The target is a CBS domain-containing protein from Methylobacterium.

Target sequence: MENSDASGRGAALHYIRADRTVRDAVRLLSRPGSDALVVIDGRPDSDGAIVGLLTERDIFRALTAGGLEVLDALVWTLARADFAAVDVGLAPQERLAAFCRHRTEHLAVMDGFALRSVESIWDCLAAPSARTAAPGP

Starting minibinder sequence: MNKIFIKLFEFLMEYGGPNENYHPIVMRLFKRGVEAEEEGYVLSKEEAYELVEEIGEDMKAYGVIESLEEFLEKLFKLVDETYEEIKREQ

All structures and outcomes here are computed predictions, and none comes from a binding experiment.

## Variant 1

Q: The starting binder is the first reference, the best design so far. What is the effect of arginine in place of Met27, in its second helix?

A: Predicted affinity decreases sharply. Met27 lies against the target's Glu56, Ile59 and Phe60, whereas the variant has no reliable bound position. This largely hydrophobic patch probably suits a charged group poorly, even with Glu56 nearby.

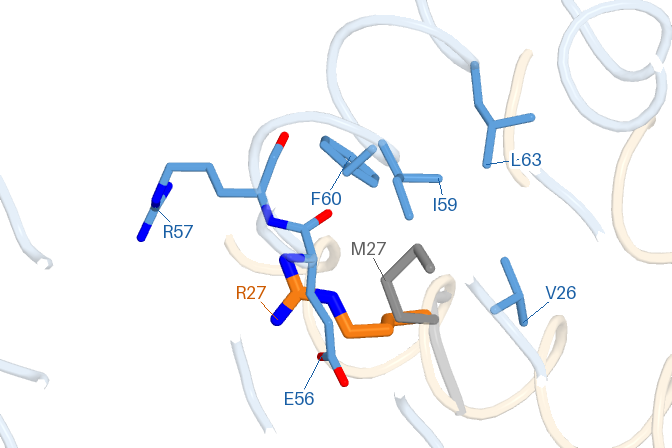
Arginine (orange) in place of Met27 (gray), overlaid on the reference pose, with target residues including Glu56, Ile59 and Phe60 in blue. Throughout, dashed lines are the polar contacts of just the one model drawn; the description keeps to bonds found in a majority of the models.

## Variant 2

Q: What does leucine do in place of Lys31, one turn further along the binder's helix?

A: It is predicted to diminish binding greatly. Lys31 touches the target's Val26 and Ser30, hydrogen-bonds to the backbone of its Leu29 and forms a salt bridge with its Glu56. Leucine can make neither polar link, which may be why no clear complex emerges.

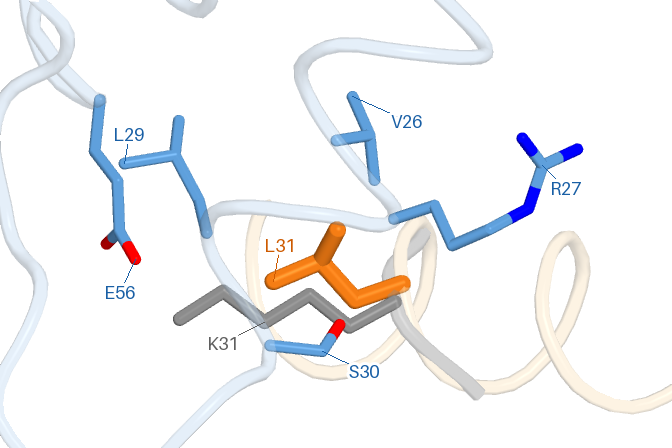
Leucine in place of Lys31, overlaid on the reference pose, with target Val26, Leu29, Ser30 and Glu56.

## Variant 3

Q: How does the binder fare with lysine in place of Met27?

A: The change is predicted to be strongly deleterious, and the binder's placement becomes uncertain. Lysine is unbranched and flexible like methionine, so its charge is the likely problem beside the target's Ile59 and Phe60.

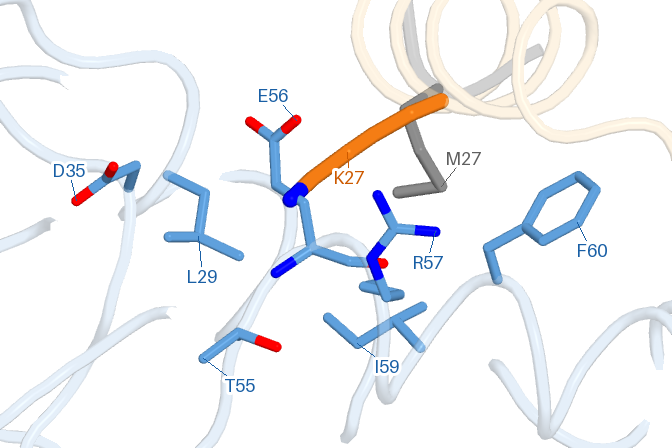
Lysine in place of Met27, overlaid on the reference pose, with target Glu56, Ile59 and Phe60.

## Variant 4

Q: What follows from glutamine in place of Glu38, late in the binder's second helix?

A: Predicted affinity is about the same, so the reference keeps Glu38. Glutamine still rests against the target's Arg27 but loses the salt bridge to it, suggesting that this charge pair contributes little.

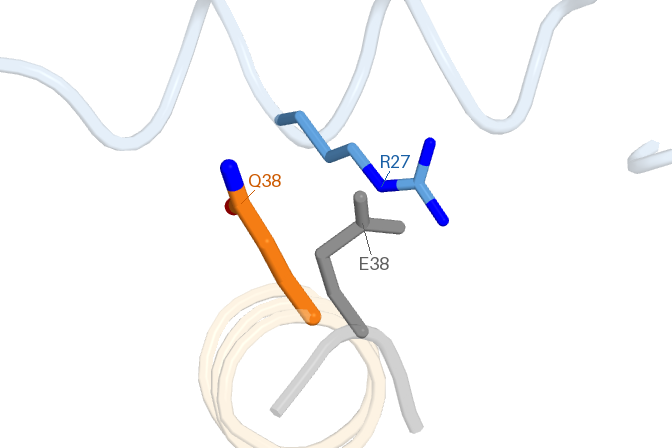
Glutamine in place of Glu38, beside target Arg27.

## Variant 5

Q: What happens with tyrosine in place of the binder's Met27?

A: This is expected to reduce affinity severely. No dependable arrangement replaces methionine's contacts with the target's Glu56, Ile59 and Phe60. Although uncharged, the rigid, hydroxyl-tipped ring may be too bulky or polar for this space.

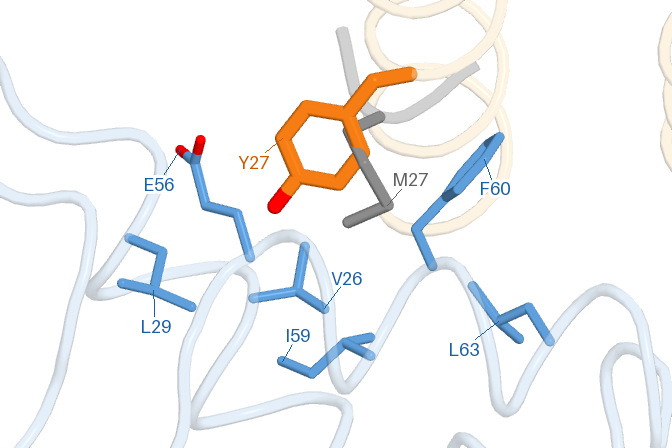
Tyrosine in place of Met27, with target Glu56, Ile59, Phe60 and Leu63.

## Variant 6

Q: In the binder's first helix, what is the effect of glutamine in place of Met13?

A: The change is predicted to be neutral and is not kept. Methionine touches the target's Phe60 and Thr64, while glutamine leaves Phe60, stays against Thr64 and hydrogen-bonds to it. The polar gain may offset the lost packing.

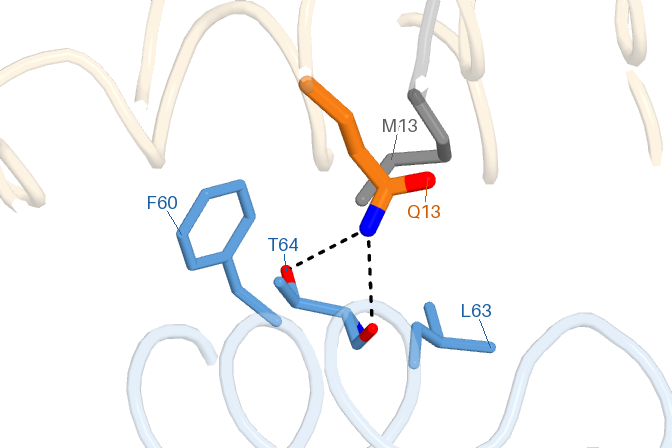
Glutamine in place of Met13, with target Phe60, Leu63 and Thr64.

## Variant 7

Q: What does isoleucine do in place of Gly16, also in the binder's first helix?

A: It is predicted to boost binding, and this variant becomes the reference. Glycine has no consistent target contact, and isoleucine only grazes the target's Phe60. So light a touch explains little, though replacing flexible glycine may also steady the helix.

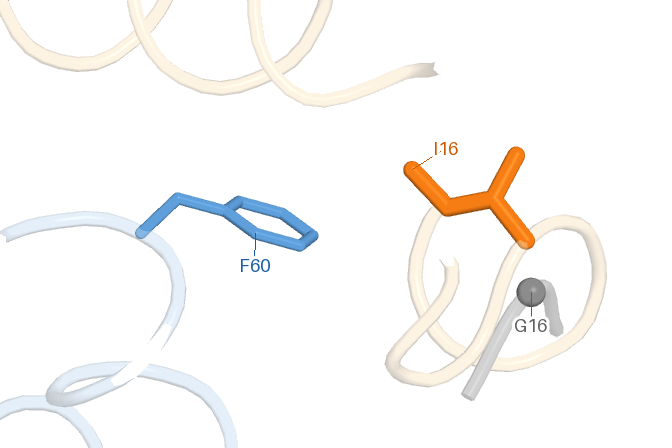
Isoleucine in place of Gly16, near target Phe60.

## Variant 8

Q: With Ile16 carried forward, how does the binder respond to asparagine in place of Lys31?

A: Predicted affinity decreases steeply, and the modelled complex is unreliable. Asparagine is polar but uncharged, and probably too short to reproduce lysine's links to the target's Glu56 and Leu29 backbone.

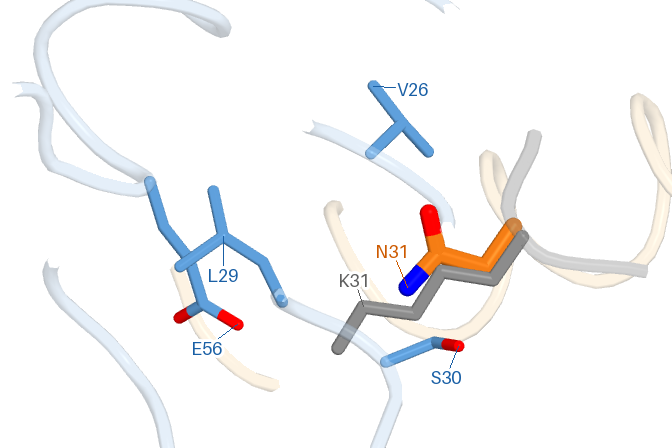
Asparagine in place of Lys31, with target Val26, Leu29, Ser30 and Glu56.

## Variant 9

Q: What comes of arginine in place of Glu37, in the binder's second helix?

A: A large loss of affinity is expected. Glu37 forms a salt bridge with the target's Arg23, and the variant finds no convincing position on the target. Reversing the charge plausibly turns attraction into repulsion.

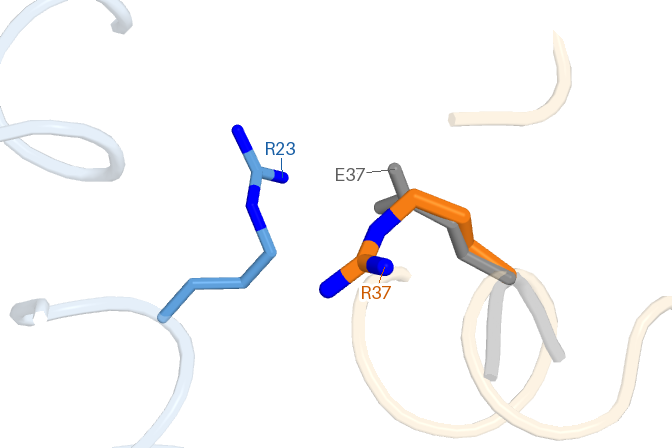
Arginine in place of Glu37, overlaid on the reference pose, with target Arg23.

## Variant 10

Q: How does lysine perform in place of His23, early in the binder's second helix?

A: It is predicted to be highly deleterious. Histidine nestles against the target's Glu56, Arg57 and Phe60, but with lysine the docking is uncertain. A compact, mostly neutral ring may suit this spot better than a positive charge next to Arg57.

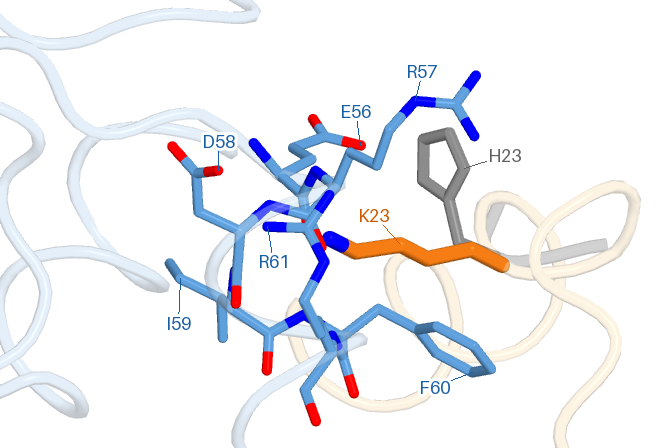
Lysine in place of His23, overlaid on the reference pose, with target Glu56, Arg57 and Phe60.

## Variant 11

Q: What is the effect of alanine in place of the binder's Glu38?

A: This is expected to enhance affinity, and Ala38 joins Ile16 in the reference. Alanine still touches the target's Arg27, whose salt bridge passes to the binder's Glu35. That exchange need not explain the gain, which could instead reflect alanine's small size or its preference for helices.

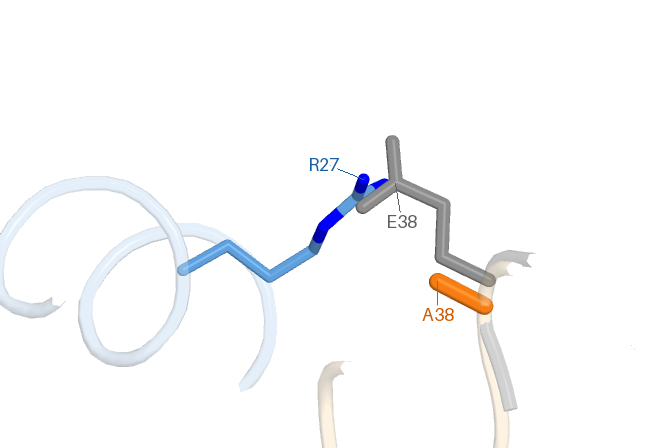
Alanine in place of Glu38, beside target Arg27.

## Variant 12

Q: What happens with isoleucine in place of Phe30, midway along the binder's second helix?

A: Predicted affinity increases, so Ile30 is carried forward too. Phenylalanine contacts the target's Leu63 and Leu68, while isoleucine keeps Leu63 and trades Leu68 for the target's Val26. The binder's Phe9 also picks up a contact with the target's Gly67. The smaller hydrophobic side chain may let the surfaces fit more closely.

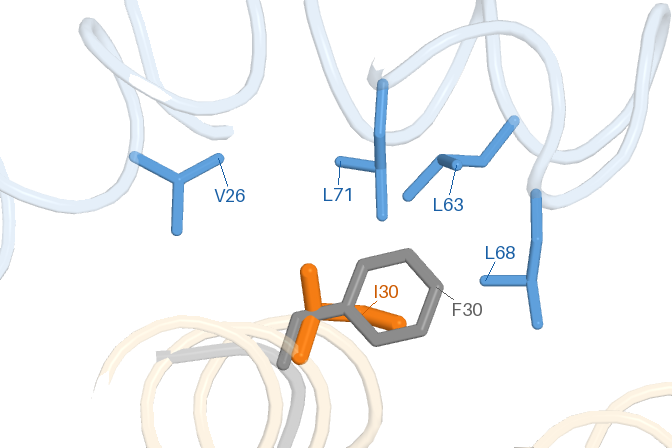
Isoleucine in place of Phe30, with target Val26, Leu63, Leu68 and Leu71.

## Variant 13

Q: In this reference, what does asparagine do in place of Met27?

A: It is predicted to diminish binding drastically. The binder adopts a different pose, with Asn27 against the target's Trp122 instead of Glu56, Ile59 and Phe60. A short, polar amide seems unable to hold the patch that methionine covers.

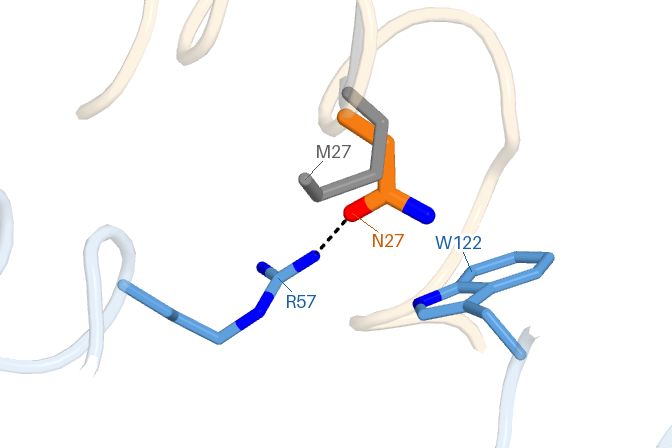
Asparagine in place of Met27, with the reference overlaid on the variant's pose and target Arg57 and Trp122 drawn.

## Variant 14

Q: What about histidine in place of the binder's Met27?

A: Predicted affinity falls far below that of the reference, with no trustworthy binding geometry. Taken together, the changes at this position suggest that the surface around the target's Ile59 and Phe60 needs a side chain that is both nonpolar and pliable.

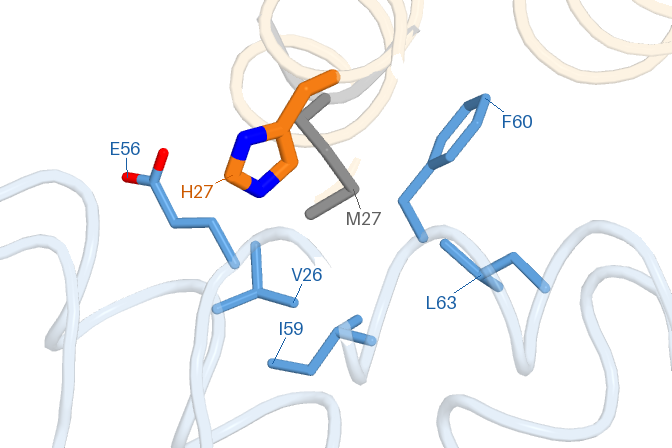
Histidine in place of Met27, with target Glu56, Ile59, Phe60 and Leu63.

## Variant 15

Q: How does the binder fare with valine in place of Met13?

A: Affinity is expected to stay much the same, and Met13 remains. Valine keeps the contact with the target's Thr64 but loses the one with Phe60. As with glutamine, reaching Phe60 from here appears dispensable.

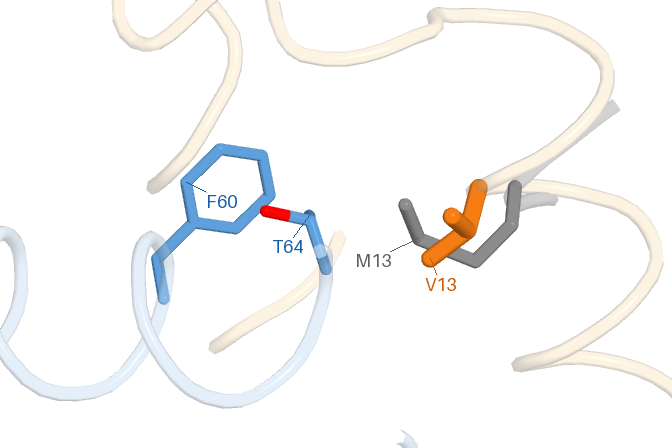
Valine in place of Met13, with target Phe60 and Thr64.

## Variant 16

Q: What results from lysine in place of Glu35, in the binder's second helix?

A: The change is predicted to be neutral, and the reference stands. The salt bridge to the target's Arg27 disappears, and lysine makes no lasting target contact. Pairing a charge with Arg27 again seems to matter little.

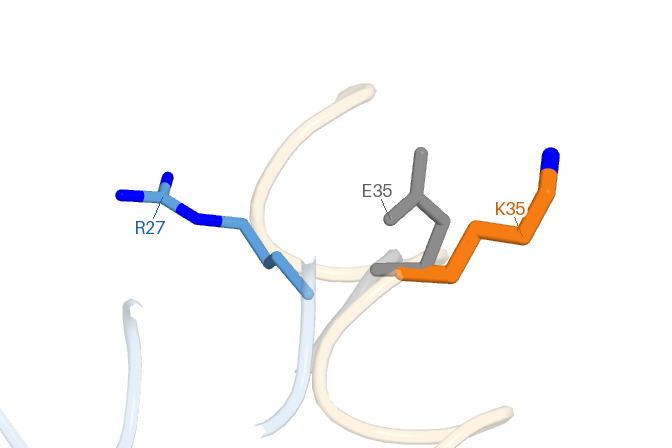
Lysine in place of Glu35, with target Arg27.

## What the predictions favor

The best design is variant 12, with isoleucine in place of Gly16, isoleucine in place of Phe30 and alanine in place of Glu38. It is predicted to bind far better than the starting binder, through a confidently modelled interface.

Final sequence: MNKIFIKLFEFLMEYIGPNENYHPIVMRLIKRGVEAEAEGYVLSKEEAYELVEEIGEDMKAYGVIESLEEFLEKLFKLVDETYEEIKREQ

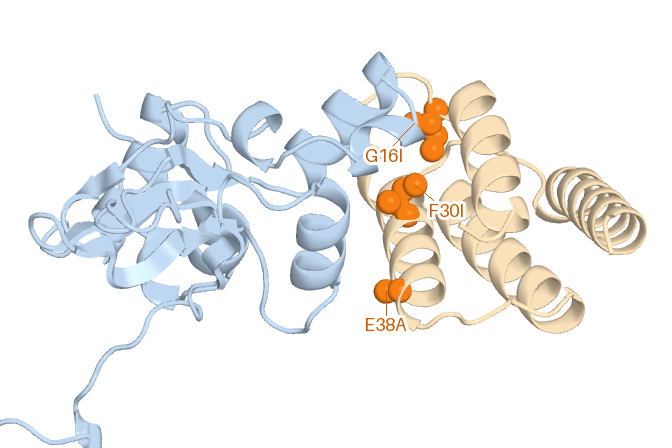
The final complex, with the target in pale blue, the binder in pale orange and its Ile16, Ile30 and Ala38 side chains as orange spheres.

The predictions favor a binder whose second helix combines fitted hydrophobic packing with specific charge pairs. They call for flexible, nonpolar methionine at 27 against the target's Ile59 and Phe60, and histidine rather than lysine at 23 beside its Arg57 and Phe60. They also favor long, positive lysine at 31 for the target's Glu56, and negative glutamate at 37 for its Arg23.

Around these anchors, the binder's preferred residues are isoleucine over phenylalanine at 30, isoleucine over glycine at 16, and small alanine at 38. Positions 13 and 35 tolerate the changes tried. The binder's Ile6, Phe9, Val26 and Val34 add nonpolar contacts, and its Glu20 pairs with the target's Arg57 and Arg61, but no variant tests their importance.

The changes to avoid, by these predictions, are charged, polar or aromatic replacements for the binder's Met27, shorter uncharged residues at 31, lysine at 23 and a reversed charge at 37.